# Mutating a nanobody against a Psychromonas DUF3024 protein

The target was a DUF3024 domain-containing protein from Psychromonas.

Target sequence: MMAFTETERKKYEHLVANLIESRRRQATENGFDLSYIFDNQSIELFEIHPSTHNEQGFFHSSVAKITFIRTTHIWKISWMRGSLKWQVYRINSKVNKLSEALFIVNEDQDGCFWKLSSAT

Starting nanobody, numbered sequentially along the chain: QWQLVESGGGLVQAGGSLRLSCTASGFTFSTKMMGWYRQTAGNEREWVAFIFASGVIWYADSVKGRFTISRDNAKNTVYLQMNSLKPEDTAVYYCATPKSPRSSRMDYWGQGTPVTVSS

Backbone model:
Amino acid sequence: MMAFTETERKKYEHLVANLIESRRRQATENGFDLSYIFDNQSIELFEIHPSTHNEQGFFHSSVAKITFIRTTHIWKISWMRGSLKWQVYRINSKVNKLSEALFIVNEDQDGCFWKLSSAT
Amino acid sequence: QWQLVESGGGLVQAGGSLRLSCTASGFTFSTKMMGWYRQTAGNEREWVAFIFASGVIWYADSVKGRFTISRDNAKNTVYLQMNSLKPEDTAVYYCATPKSPRSSRMDYWGQGTPVTVSS
Repeated sequence: MMAFTETERKKYEHLVANLIESRRRQATENGFDLSYIFDNQSIELFEIHPSTHNEQGFFHSSVAKITFIRTTHIWKISWMRGSLKWQVYRINSKVNKLSEALFIVNEDQDGCFWKLSSAT
Repeated sequence: QWQLVESGGGLVQAGGSLRLSCTASGFTFSTKMMGWYRQTAGNEREWVAFIFASGVIWYADSVKGRFTISRDNAKNTVYLQMNSLKPEDTAVYYCATPKSPRSSRMDYWGQGTPVTVSS
């Protein structure tokens, strides 16, 4: 298993950052922030929320985990269930490009990803 | 290996101002959320202000309008400008940061800098 190369990371981070920035204004207007992390062959997207009920003053909410599988050259998309377990999104779909995976997450047709993005 | 060092605390009269600094080393500062917390004798630490790598800033209600958090990534430093200080602002002030962007808690803490606001 190989982590992303420096060249891959620069290319992929550009795409991820663009998605995050495209949603950041709406998120901050609703009182929370967005972030991401690269970890091995995975990219995790999450929301960061202030909290008056948490001693730390904030908590994270998982949005998506996007994993590149080098052997099949597909991007696996996972969402966070209410049970706090990752679930593969549309397990039979083949996604060959990170941009396509990010589009799917951004459109959120089934309401799986941006569950805690609501300020009412 | 990592280190957070607060400075700028001291004794000040009510209505006065202080500027706290926290200099970081041993990790990539520009990608880190940074926070200020304070602790009074006999109480748990409470958060005061957060500044995210994105530039998003949050304040606790008790300090809004009086305190300003800022950062200088070139100097690996986060600041807390405290104006219109009140006796209830008396506390030890700590800067803190999570171990990783994924962490839901502050893992790295400075030693603290005491602030006393006299009547």

All structures and binding outcomes here came from computational prediction, and none was measured.

## 1. W58→L and R102→H

After W58→L and R102→H, the binder was predicted to hold the target far more loosely than the starting design did. In CDR2, W58 had rested against target I48, H49 and P50, while R102 in CDR3 had formed salt bridges with target D39 and E44. The candidate could not be placed reliably, perhaps because it gave up both a broad ring and a dependable positive charge.

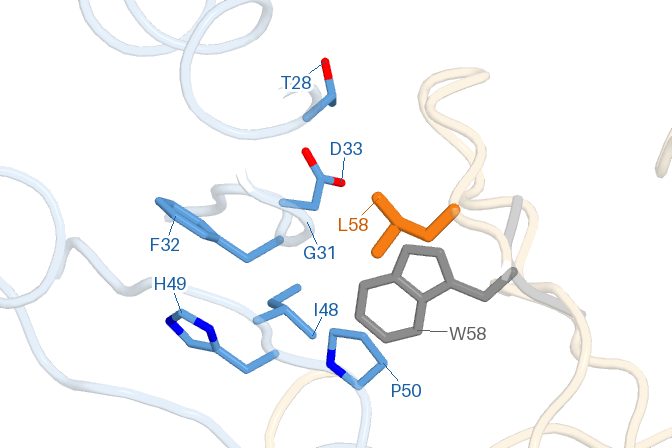
W58→L near target I48, H49 and P50, with the old side chain gray, the new one orange and target residues blue. Only one of the repeated predictions is pictured each time, with dashes for its possible hydrogen bonds; the text goes by what most predictions agree on, which may be fewer bonds.

## 2. F50→Y, F52→D and S104→G

With F50→Y, F52→D and S104→G, the nanobody was expected to bind much less avidly. In CDR2, F50 had covered target G57 and F58, and F52 had met target I48; S104 in CDR3 had only grazed the surface. No trustworthy pose emerged, so the cost of putting a charge beside nonpolar target I48 remained conjecture.

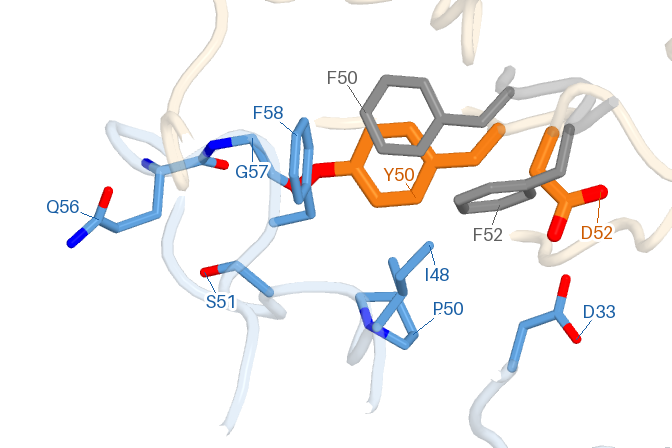
F50→Y and F52→D near target I48, G57 and F58.

## 3. S54→H and R102→Y

Here S54→H and R102→Y lowered predicted binding. In CDR2, H54 hydrogen-bonded to target R24 and D33, where serine had bonded only to D33. Binder Y102 lay against target I37 and F46 but lacked arginine's salt bridges, a loss that may have outweighed the new contacts.

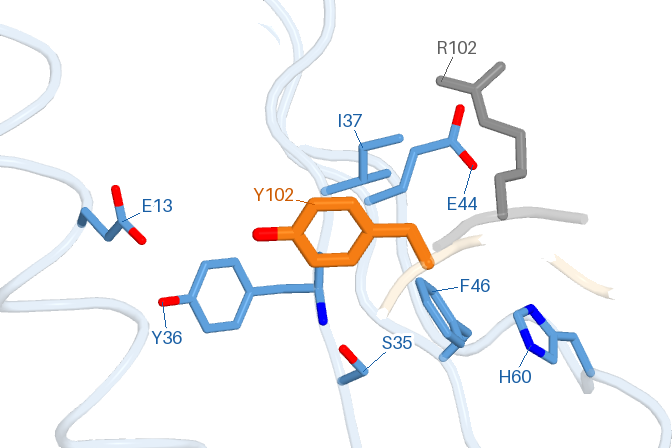
R102→Y near target I37, E44, F46 and H60.

## 4. M33→F and S104→D

The candidate carrying M33→F and S104→D was predicted to enhance affinity and became the current lead. In CDR1, F33 contacted target F58, as methionine had. Binder D104 turned a glancing contact into a hydrogen bond with target H60, a plausible source of the gain, though neither mutation was tested alone. Binder R102 settled against target E44 and F46 and lost its bridge to D39.

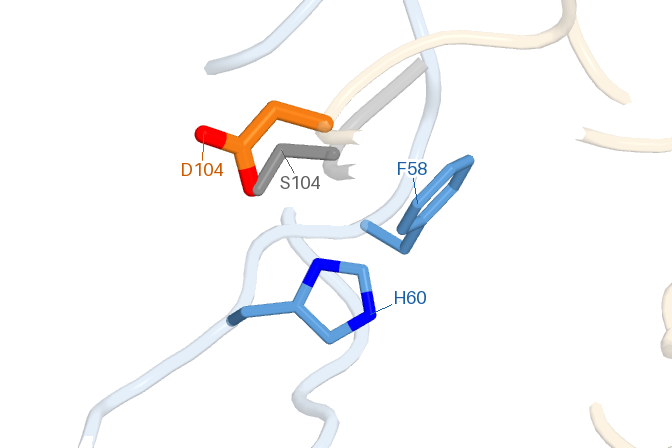
S104→D beside target F58 and H60.

## 5. P98→V and R102→Q

After P98→V and R102→Q, the modelled grip was looser than the current lead's. In CDR3, V98 only brushed target F58, where proline had made no steady contact. Binder Q102 stayed against target I37 and F46 but traded the salt bridge to target E44 for a neutral hydrogen bond, again suggesting that charge mattered. Binder M106 also lost its backbone bond to target Q56.

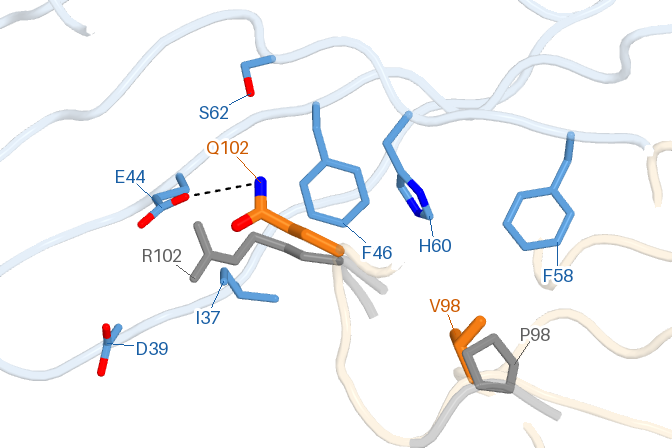
R102→Q and P98→V near target I37, E44, F46 and F58.

## 6. V56→N and W58→I

With V56→N and W58→I, much weaker binding was predicted. In CDR2, N56 added hydrogen bonds to target T28 and D33, which valine had simply touched. Binder I58 kept target F32 and P50 and reached G31, but lost I48 and H49. Binder D104 also lost its bond to target H60. The new polar contacts apparently could not cover these losses.

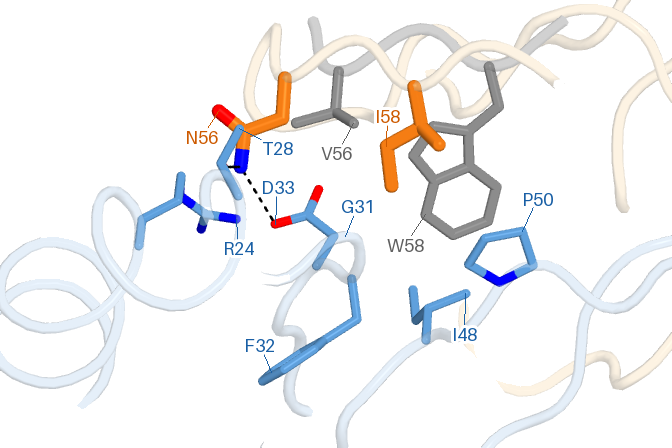
W58→I and V56→N near target T28, D33, I48 and P50.

## 7. F33→Y, D104→L and M106→Y

Here F33→Y, D104→L and M106→Y sharply lowered computed binding and left the pose uncertain. Binder F33 and CDR3's M106 had both leaned on target F58, where tyrosines might have fitted poorly. Leucine also lacked the polar side chain with which D104 had engaged target H60.

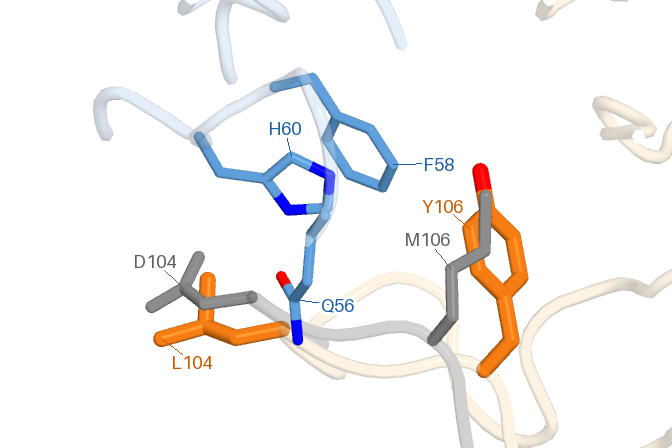
D104→L and M106→Y near target Q56, F58 and H60.

## 8. F50→P, F52→Y and R105→K

The combination of F50→P, F52→Y and R105→K was modelled as strongly affinity-lowering. The phenylalanines had covered target G57, F58 and I48, and R105 in CDR3 had touched target Q56. Proline may have distorted its strand, but there was no dependable complex in which to check.

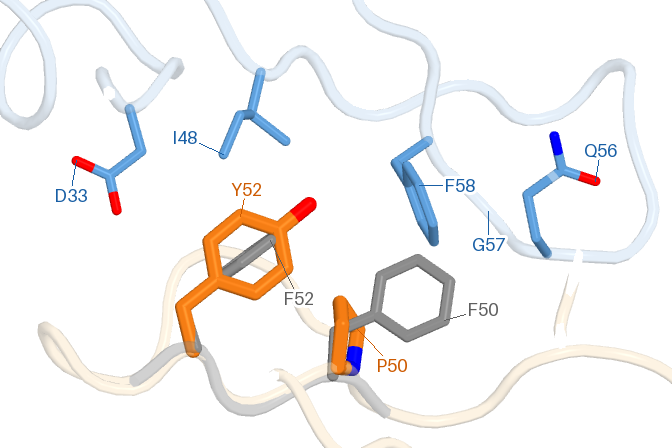
F52→Y and F50→P near target I48, G57 and F58.

## 9. F50→W and S54→D

After F50→W and S54→D, the binder was expected to hold on far more loosely, and its placement was unresolved. Tryptophan may have been too bulky for F50's spot against target G57 and F58. Aspartate may also have repelled target D33, serine's former hydrogen-bond partner.

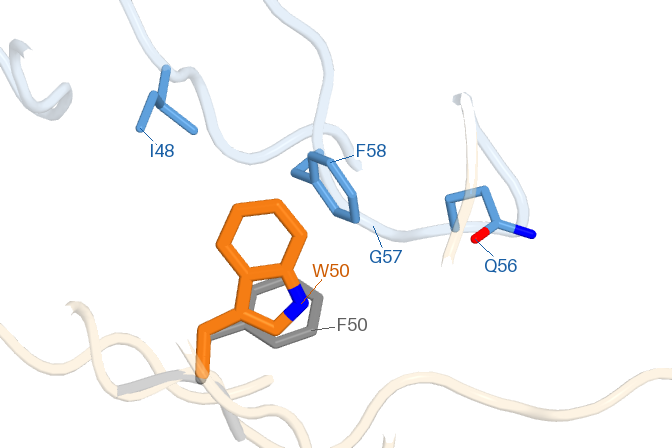
F50→W laid onto the earlier design's pose, near target I48, Q56, G57 and F58.

## 10. F50→I, S103→R and D104→N

With F50→I, S103→R and D104→N, the candidate was predicted to bind less avidly. Binder I50 still met target G57 and F58. In CDR3, R103 lost serine's backbone hydrogen bond to target H60, while N104 bonded to that histidine's side chain and backbone and touched target F59. Binder R102 regained its bridge to target D39. These mixed changes did not clearly explain the decline.

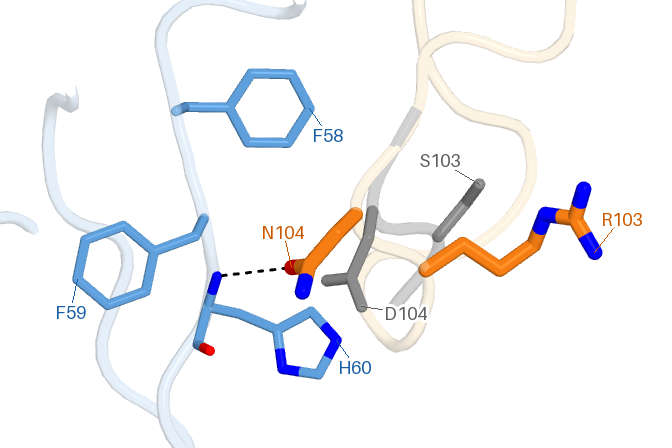
D104→N and S103→R beside target F58, F59 and H60.

## 11. F33→Y, F52→Y and D104→Y

Here F33→Y, F52→Y and D104→Y greatly reduced predicted binding. The original residues had engaged target F58, I48 and H60, respectively. Replacing the compact aspartate with a large ring could have disrupted the H60 contact, although without a credible pose the cause stayed open.

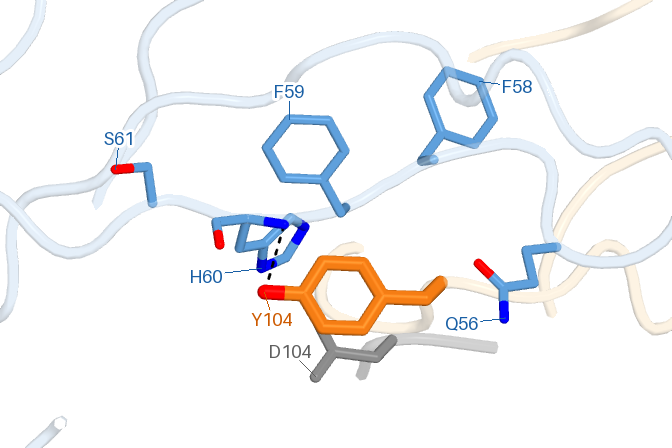
D104→Y near target F58, F59 and H60.

## 12. F50→L, F52→T and S103→R

The candidate with F50→L, F52→T and S103→R was computed to be strongly affinity-enhancing and became the current lead. Binder L50 preserved the contacts with target G57 and F58, and R103 kept the backbone bond to target H60. Binder T52 exchanged phenylalanine's contact with target I48 for a hydrogen bond to target D33.

Binder S54 also gained a bond to target R24, while binder W58 and D104 reached target D33 and F59, respectively. Smaller side chains may have let CDR2 seat more closely, but no mutation could be credited alone.

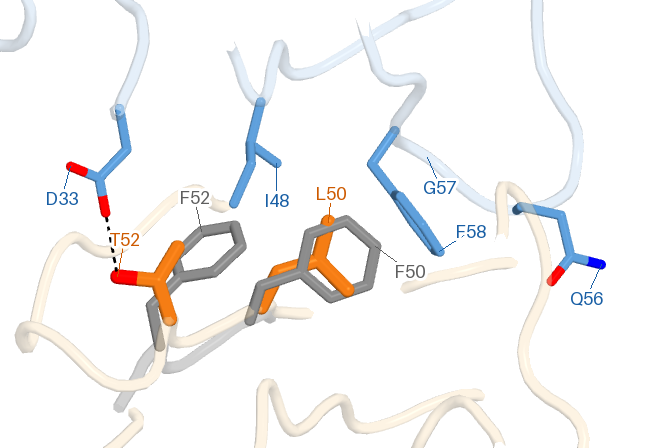
F50→L and F52→T near target D33, I48, G57 and F58.

## 13. S54→K and R102→F

After S54→K and R102→F, the predicted hold was far looser than the current lead's. Binder K54 lost serine's hydrogen bonds to target R24 and D33 and brought a positive charge near that arginine. Binder F102 still touched target I37 and F46 but lost the E44 salt bridge and the backbone bond to H60. Both changes probably worsened the charge match.

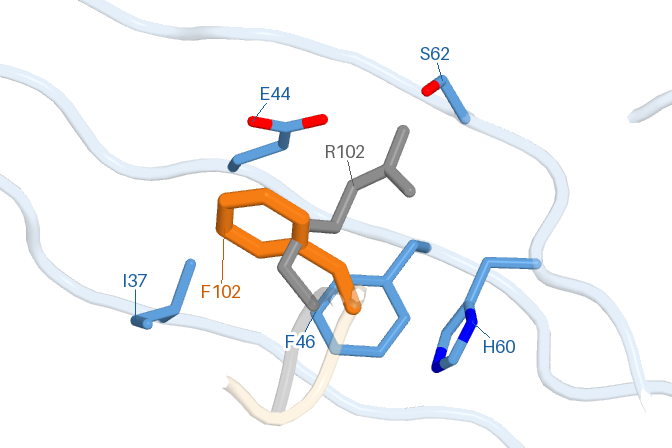
R102→F near target I37, E44, F46 and H60.

## 14. F33→Q and S54→Y

With F33→Q and S54→Y, weaker binding was expected. Binder Q33 remained against target F58. Binder Y54 found a hydrogen bond to target S35 but gave up those to R24 and D33, possibly a poor exchange. Binder L50 and D104 also slipped away from target G57 and F59, respectively.

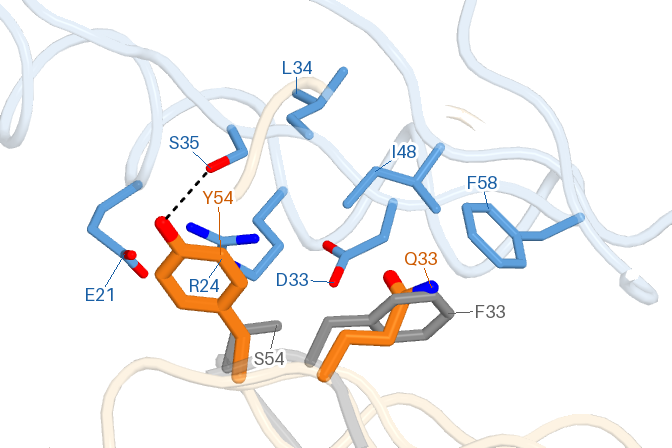
S54→Y and F33→Q near target R24, D33, S35 and F58.

## 15. T52→N and D104→R

Here T52→N and D104→R cut modelled binding steeply, and no convincing complex was found. Binder T52 had hydrogen-bonded to target D33, and D104 to the backbone and side chain of target H60. Such bonds depend on reach and orientation, which the longer replacements may have failed to match.

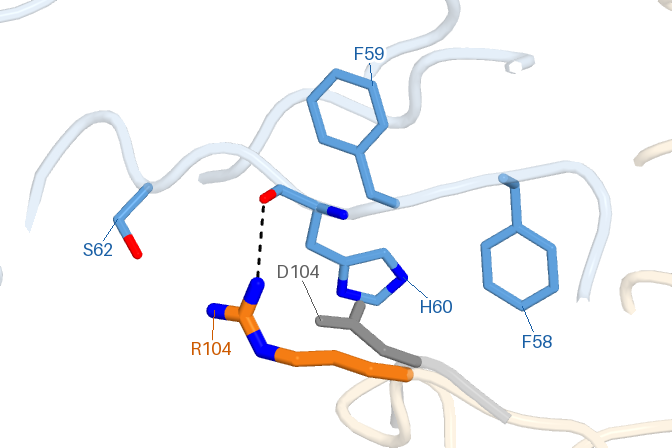
D104→R near target F58, F59 and H60.

## 16. L50→V, S54→N and V56→K

The set L50→V, S54→N and V56→K was predicted to lower affinity greatly. The shorter V50 lost target G57 and F58 and merely skimmed Q56, while binder N54 lost the bonds to target R24 and D33. Binder K56 kept valine's neighbours and bonded to the backbone of target T28, seemingly too little compensation.

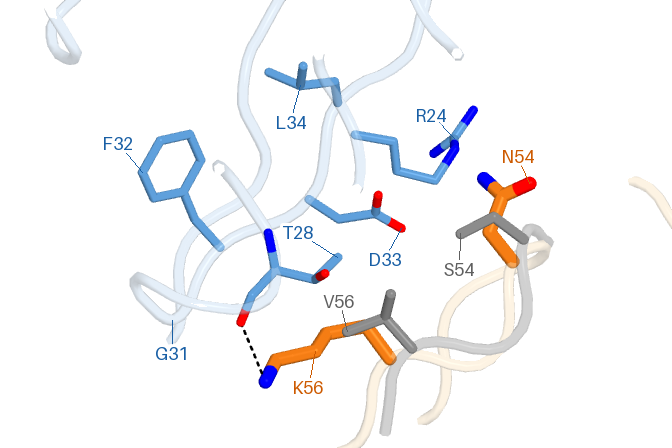
V56→K and S54→N near target R24, T28, G31 and D33.

## 17. T52→H and M106→H

After T52→H and M106→H, the computed grip was far looser, with no reliable binding geometry. Histidine may have been too large to reproduce T52's bond to target D33. It may also have been a poor substitute for flexible, nonpolar M106, which had lain against target F58 with its backbone bonded to target Q56.

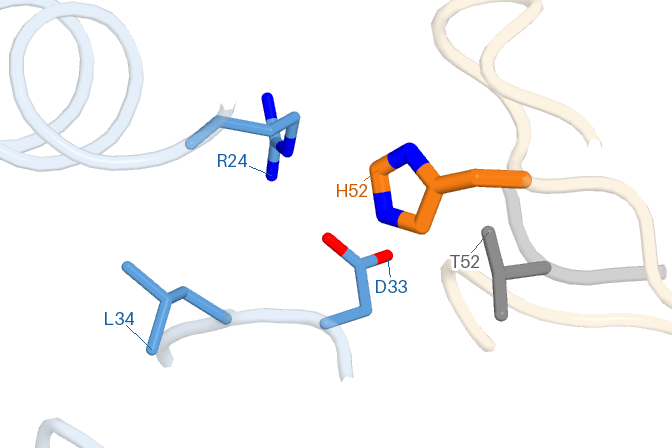
T52→H near target R24, D33 and L34.

## 18. F33→M, K99→R and R105→E

With F33→M, K99→R and R105→E, the nanobody was expected to bind about as before, and the current lead was retained. Binder M33 still met target F58, CDR3 position 99 made no lasting contact either way, and E105 touched target Q56 as arginine had. These positions appeared tolerant, even of a charge reversal at 105.

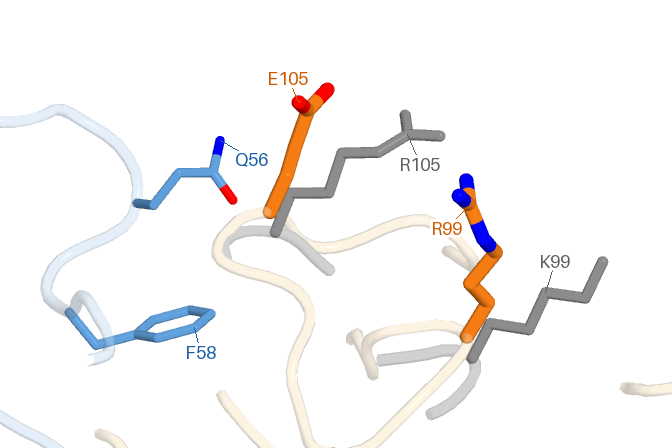
R105→E and K99→R with target Q56 and F58.

## What the target wants from a binder

Candidate 12 was the best overall, with far stronger predicted binding than the start. It carried M33→F, F50→L, F52→T, S103→R and S104→D.

Final sequence: QWQLVESGGGLVQAGGSLRLSCTASGFTFSTKFMGWYRQTAGNEREWVALITASGVIWYADSVKGRFTISRDNAKNTVYLQMNSLKPEDTAVYYCATPKSPRRDRMDYWGQGTPVTVSS

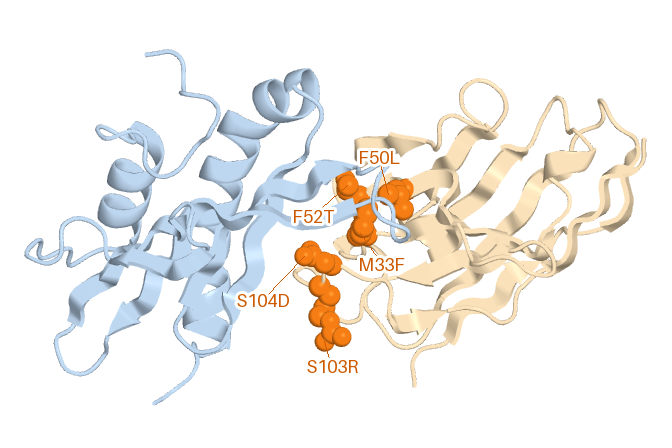
The final complex, with the target pale blue, the binder pale orange and side chains that differ from the start as orange spheres.

In CDR2, the predictions favored small hydroxyl side chains, T52 and S54, facing target D33 and, for S54, the helix residue R24. Around them they favored nonpolar cover: leucine at 50 against target G57 and F58, V56 against target T28, and the broad W58 ring across target F32, I48, H49 and P50.

In CDR3, they favored a positive R102 paired with target E44, backbone hydrogen bonds from positions 101–103 to target H60 on its strand, and a compact D104 bonded to the same histidine. Binder M106 and either phenylalanine or methionine at 33 covered target F58. Framework Y37 and W47, never varied, contacted target Q56.

The predictions disfavored candidates that removed the charge at binder position 102, shrank W58, enlarged S54, replaced M106 with a ring or put bulky residues at 104. Because mutations always came in groups, these preferences remained inferences, and an added hydrogen bond often failed to rescue a candidate that had lost other contacts.